Reading the interface of a minibinder for a TetR family regulator

The starting design is an 81-residue minibinder with three helices, modeled against a TetR family transcription regulator from Fructobacillus. Its first and third helices make most of the contact.

Target sequence: MENKRYDLMHQHLLMTTGELLHSTPFSKLKVKEICDAAEVNRNTFYRHFEDKYILLEELLQASVSSMYTSLDIVQFKAHPFETIKDFHFDGTIEVLEYQLQDRSFEDLFYKLICKALSAVTTDQDLLWLIGNLYVVQLWNTNQEHPYDLREDYATLDRIVIEKKFPTT

Starting design: MTLEEYQDFVIRLQFAYQFGKPVSDEQFERLKEAKESLSAYYEEEYRAAVAAGGEDGEEARDYRDILNFLRVFLRIQRRLQ

Predicted complex (target, then binder):
């Protein structure tokens, strides 16, 4: 029962944080807010995680590992933004769209995704693709009228695959 | 199901849910059973911990956290169905 109590609370904290990420930028999310939402004391949180960044890393590692087992690698390499748009994971597309508006999270996210992907595969083309997705996303968010993932994924895919930004 | 089996079931479904796997109606009813069984067990453990070390004791706080989780976790599961 003791080890199962730890695991139960561990997953509860991860799940609660994932829910908060739908409406709170990670850079603004405080440990107190996680504890309040989970209805646990701070000592319980620190028994599981040194800080919110360790929690996020573990959450993303688990997400990447799960997505990798169900991912069509050929489709993803050919149409990465379309694949991301179609991939369902606990409202992942909504959370990503919301959180990636925060530049500090964006840098952290891509760092952690590359780390997590490296833990489950040695496919170098996937690692380079993640880097290219990051570059295209940074370019897109700096545009006066950024492309929208839900409507413009084909354009974003063309940009990342051809490695050419549109000229106006 | 034993208490340990109920705990394993809850943990396993929390993990699967985090990865976008929906919980069936049958699994959700099983989660209700788990909530009732685990709550009864942990309420007894909480009362014993309070009697031994008071409401502010470490064990009492740990059991209170688990009881709070059991009170709310089905709401979280329902939102994601």

Both helices lie against the target's N-terminal helix, where hydrophobic Leu8, Met9 and Met15 sit among charged Lys4, Arg5, Asp7 and Glu19. The end of binder helix 1 reaches target Phe89 and Asp90, while helix 3 forms salt bridges with target Glu19, Glu39 and Arg47. All structures here are computed, and every binding outcome is a prediction, not a measurement. Each variant is compared with the parent, meaning the best design so far.

Bearing D8F+Q18F+F19I, the binder is predicted to bind less strongly. In the parent's helix 1, Asp8 forms a salt bridge with target Lys4, Gln18 touches target Leu59, and Phe19 rests against target Ala62, Ser63, Ser66 and Phe89. Phenylalanine cannot keep that salt bridge, but the variant has no reliable pose, and no single edit can be blamed.

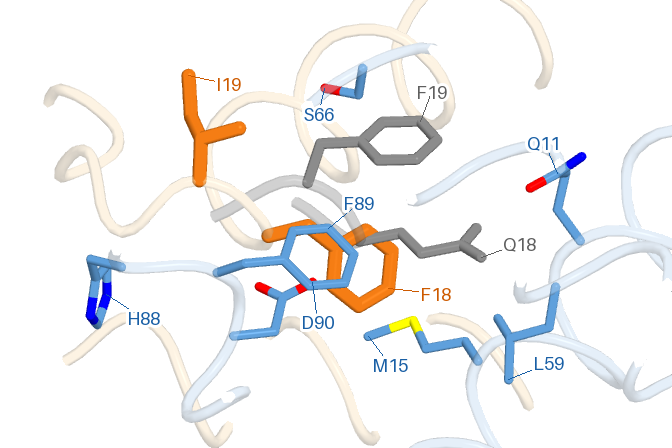
Q18F and F19I near target Leu59, Ser66 and Phe89, with old side chains in gray, new ones in orange and target residues in blue. Dashes in these pictures mark polar contacts in a single prediction; only those that persist from model to model count as bonds in the text.

If Y41N is introduced, the prediction is weaker binding. Tyr41, on binder helix 2, leans against target Met1. The model cannot place this variant with confidence, though a small, polar asparagine would plausibly cover methionine less well than an aromatic ring does.

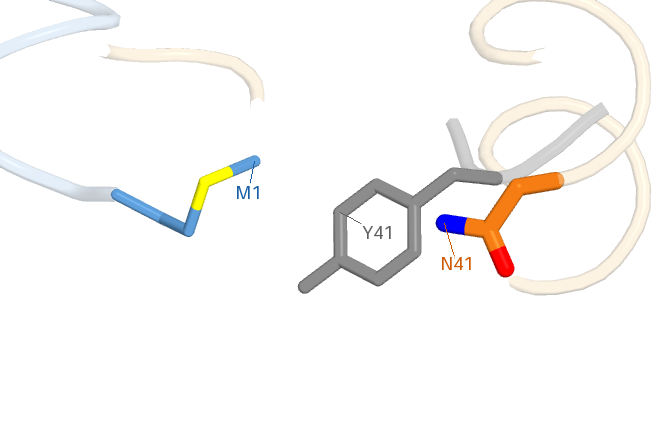
Y41N beside target Met1.

The sequence containing Q7F is expected to bind more loosely. Gln7, on binder helix 1, lies against target Met1 and Lys4. Where the phenylalanine would settle is uncertain, but a rigid ring may suit this charged stretch less well than a flexible, polar side chain.

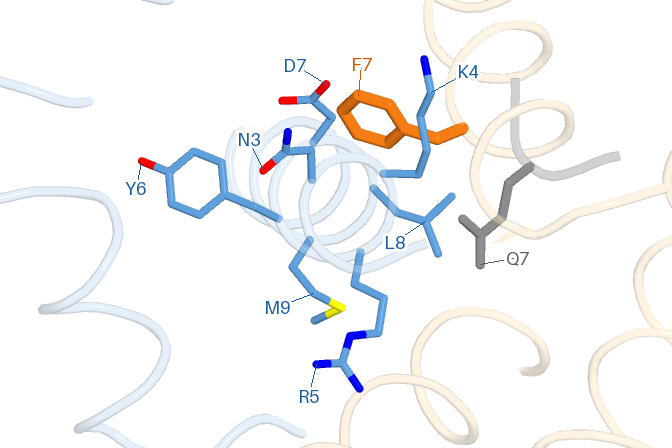
Q7F with target Lys4, Asp7 and Leu8.

In the F19T variant, predicted recognition of the target is about the same. Threonine keeps contact with target Ala62 and Ser66, but gives up Ser63, Phe89 and a backbone hydrogen bond to Asp90. Gains elsewhere may compensate: binder Gln14 hydrogen bonds to the backbone of target Leu8, and binder Val72 and Phe73 meet target His12 and Met15. The edit is not kept.

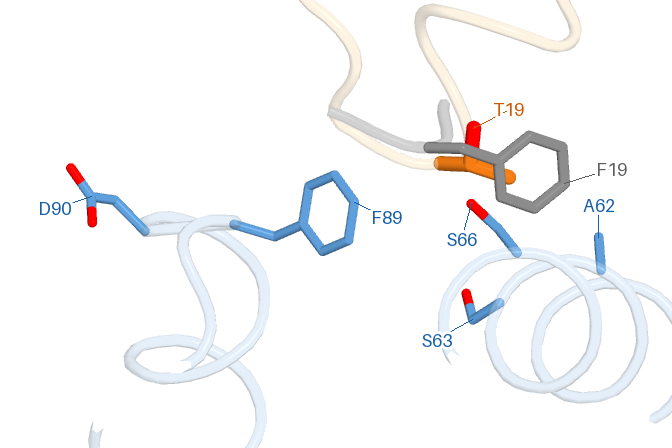
F19T with target Ala62, Ser63, Ser66, Phe89 and Asp90.

The I11E variant's computed affinity decreases. Ile11, midway along binder helix 1, sits against target Asp7 and Leu8. The variant's pose is uncertain, but glutamate would likely replace a hydrophobic contact with a negative charge beside an aspartate.

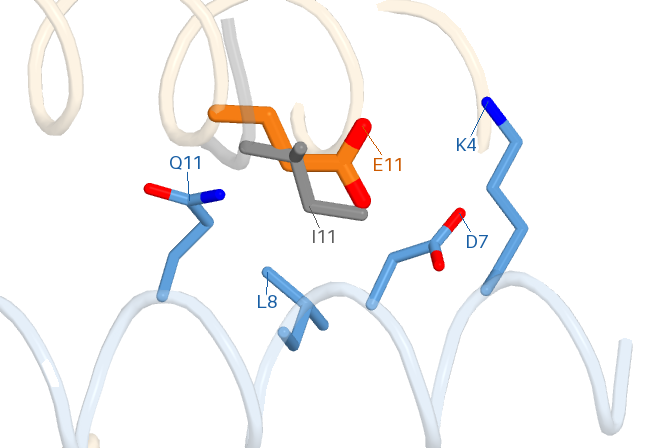
I11E with target Lys4, Asp7, Leu8 and Gln11.

Bearing Q18F, the binder is predicted to bind with roughly unchanged strength. The ring still touches target Leu59 and adds Met15, but binder Tyr17 loses its own contact with that methionine. This looks like an even trade, and the starting design remains the parent.

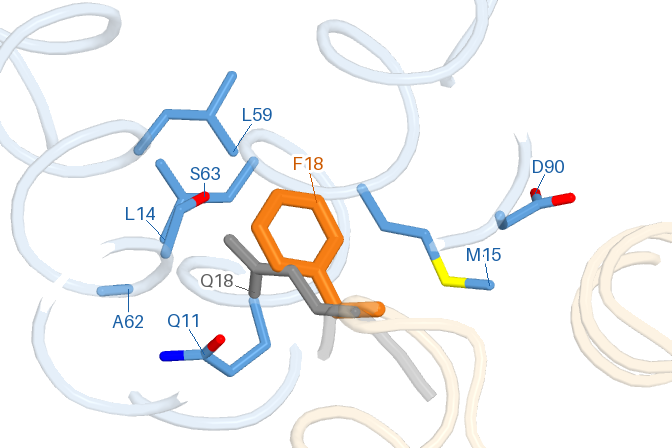
Q18F with target Gln11, Met15 and Leu59.

If Q7Y+F19M+F69M is introduced, the prediction is a large improvement. The pose shifts, and binder position 7 moves from target Met1 and Lys4 to Asp7 and Leu8. Binder Met19 only grazes target Phe89, while Met69, on helix 3, keeps target Leu8 and His12 and adds Met9. Binder Leu3 gains target Lys4, Arg5 and Leu8, although binder Asp8 loses its salt bridge and Ile11 its packing. This variant alone cannot apportion the credit. It becomes the parent.

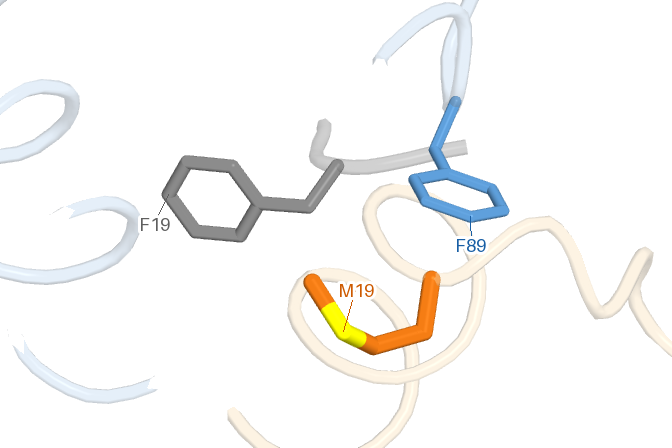
F19M beside target Phe89.

The sequence containing M19F+R61E+N68M is expected to bind far more loosely. Binder Met19 and Arg61 only brush the target, at Phe89 and at Asn41 and Asn43 respectively. Asn68, on binder helix 3, hydrogen bonds to the backbone of target Glu39, which a methionine side chain could not replicate. That loss may matter, but with three edits and no dependable pose, the cause stays open.

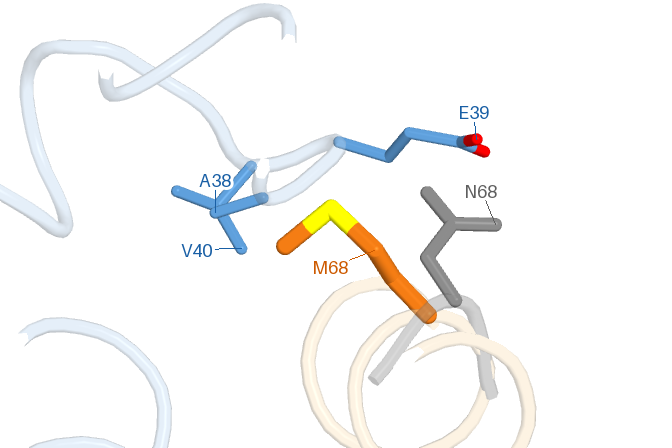
N68M with target Ala38, Glu39 and Val40.

In the M69F variant, predicted recognition is poorer. The restored ring touches target Arg5 and Leu8 but misses Met9 and His12. The pose shifts, and binder Leu3 loses its recently gained contacts, while binder Glu4 pairs with target Lys4. This reversal isolates Met69 as a contributor to the parent, perhaps because a flexible chain fits between the target's side chains better than a ring.

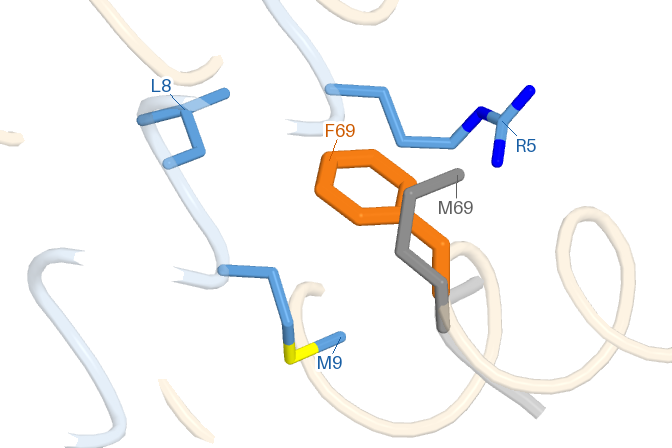
M69F with target Arg5, Leu8 and Met9.

The L3F+Y17Q+I66A variant's computed affinity falls sharply. In the parent, Leu3 nestles against target Met1, Lys4, Arg5 and Leu8, Tyr17 touches target Asp90, and Ile66 rests on target Arg5. A ring could crowd the first site and alanine could leave a gap at the last, but there is no trustworthy pose to check either idea.

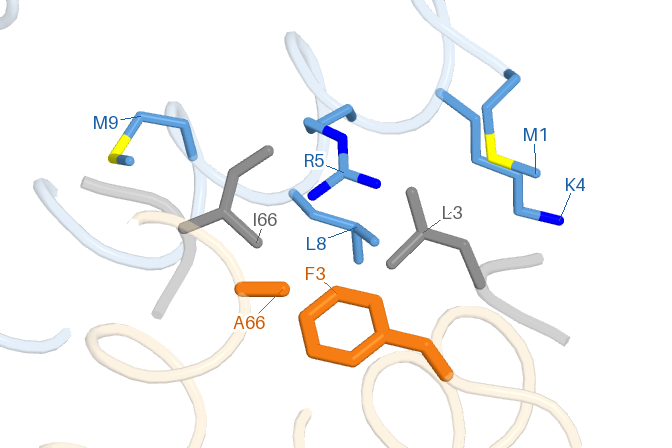
L3F and I66A with target Met1, Lys4, Arg5, Leu8 and Met9.

Bearing Q18W+R64S+F73L, the binder is predicted to bind far less strongly. Binder Gln18 lies against target Asp90 and binder Phe73 against target Met15, while Arg64 makes no lasting contact. Tryptophan may be too bulky, or leucine may cover the methionine less well. The variant cannot be placed reliably, so both remain guesses.

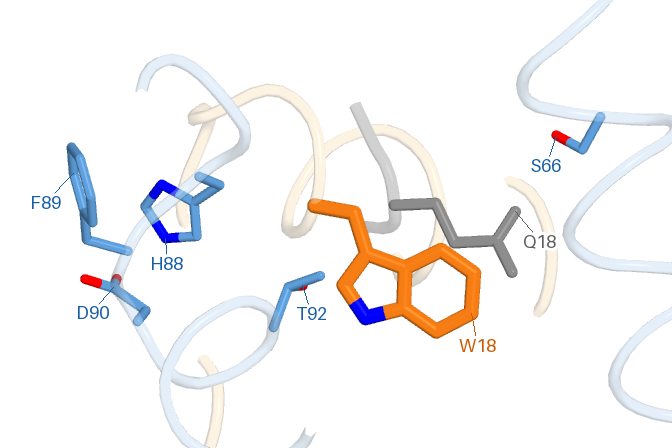
Q18W with target Ser66, Phe89 and Asp90.

If Q18D+M19V+R61L is introduced, the prediction is a large impairment. Binder Met19 and Arg61 make only glancing contacts, whereas Gln18 sits against target Asp90. An aspartate there could bring two negative charges together, though the pose is unresolved and the edits are not separated.

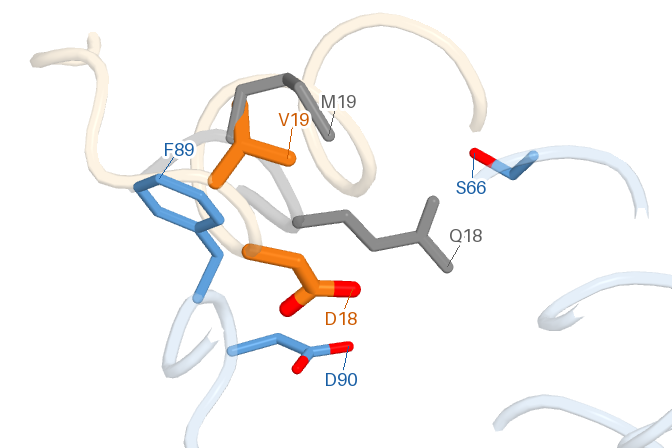
Q18D and M19V with target Ser66, Phe89 and Asp90.

The sequence containing Y17V+I66L+L80K is expected to bind more tightly. Binder position 17 trades target Asp90 for Met15, a natural partner for valine. On helix 3, Leu66 keeps target Arg5 and adds Leu8, and Lys80 forms a salt bridge with target Glu19, which leucine scarcely reached. The pose shifts, costing binder Leu3 contacts but bringing Ile11 and Gln14 onto target Leu8. Any of these changes may contribute, and all three edits pass into the new parent.

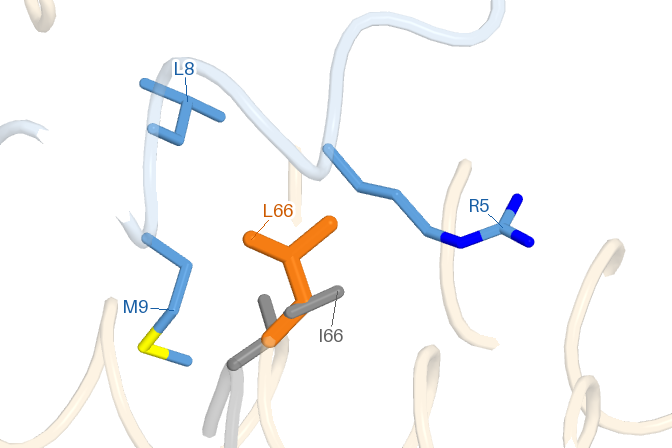
I66L with target Arg5, Leu8 and Met9.

In the Y7Q variant, predicted recognition is better. Glutamine keeps target Lys4 and Leu8, giving up the tyrosine's contact with Met1 and hydrogen bond to Asp7. Those losses do not explain the gain, which may arise elsewhere: binder Glu59 now forms a salt bridge with target Arg5, and binder Leu66 takes over target Met9 from Met69. This variant becomes the parent.

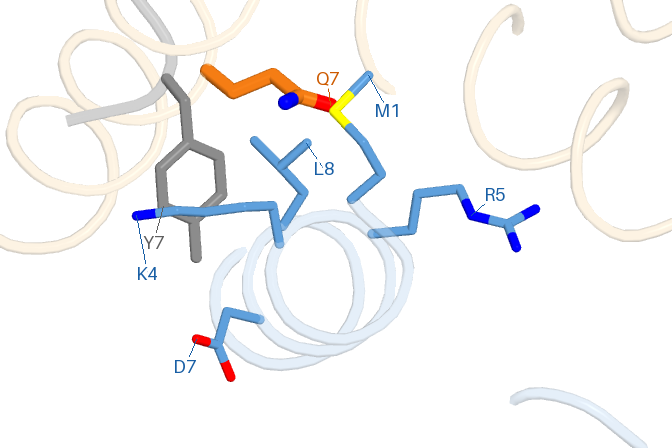
Y7Q with target Met1, Lys4, Arg5, Asp7 and Leu8.

The I11L+M19V+Y63E variant's computed affinity is roughly maintained. Binder Leu11 keeps target Asp7 and Leu8 and swaps Lys4 for Gln11. Val19 touches target Ser66 in place of Ala62, Ser63 and Phe89. Glu63 replaces tyrosine's hydrogen bond and packing against target Arg5 with a salt bridge, but binder Glu59 loses its own bridge to that arginine. The changes appear to cancel, and the parent stays.

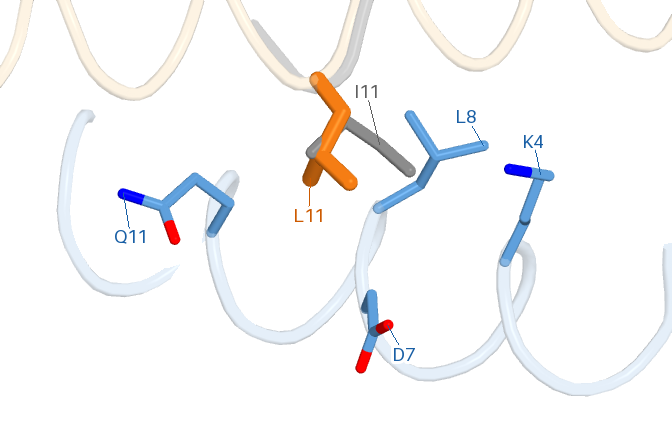
I11L with target Lys4, Asp7, Leu8 and Gln11.

The best design overall is therefore the Y7Q variant, which differs from the start by Y17V+F19M+I66L+F69M+L80K. It is predicted to bind far more strongly than the start, with a confidently modeled interface.

Final design: MTLEEYQDFVIRLQFAVQMGKPVSDEQFERLKEAKESLSAYYEEEYRAAVAAGGEDGEEARDYRDLLNMLRVFLRIQRRKQ

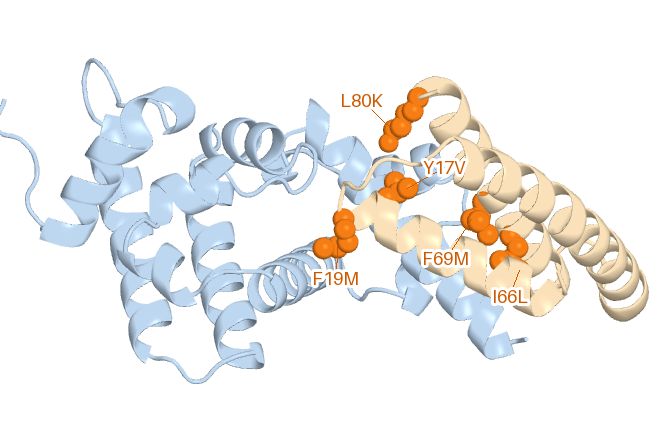
The final complex, with the target in pale blue, the binder in pale orange and side chains that differ from the start as orange spheres.

Against this target, the predictions favor a binder that covers target Leu8, Met9, His12 and Met15 with hydrophobic side chains, here Ile11, Val17, Leu66, Met69, Val72 and Phe73. The clearest preferences come from single edits: methionine over phenylalanine at binder position 69, glutamine over an aromatic ring at 7, isoleucine over glutamate at 11, and tyrosine over asparagine at 41. Positions 18 and 19 look more tolerant, accepting phenylalanine and threonine respectively in the starting design.

Around that core, the favored design matches charges. Binder Asp8 pairs with target Lys4, Glu59 with target Arg5, Glu58 and Asp62 with target Arg47, Arg71 and Arg75 with target Glu39, and Lys80 with target Glu19. The predictions argue against an acid at binder position 11, rings at 7 and 69, and a small polar residue at 41. Shrinking position 66, removing the Asn68 hydrogen bond, and placing aspartate or tryptophan at 18 also look risky, though each appears only alongside other edits.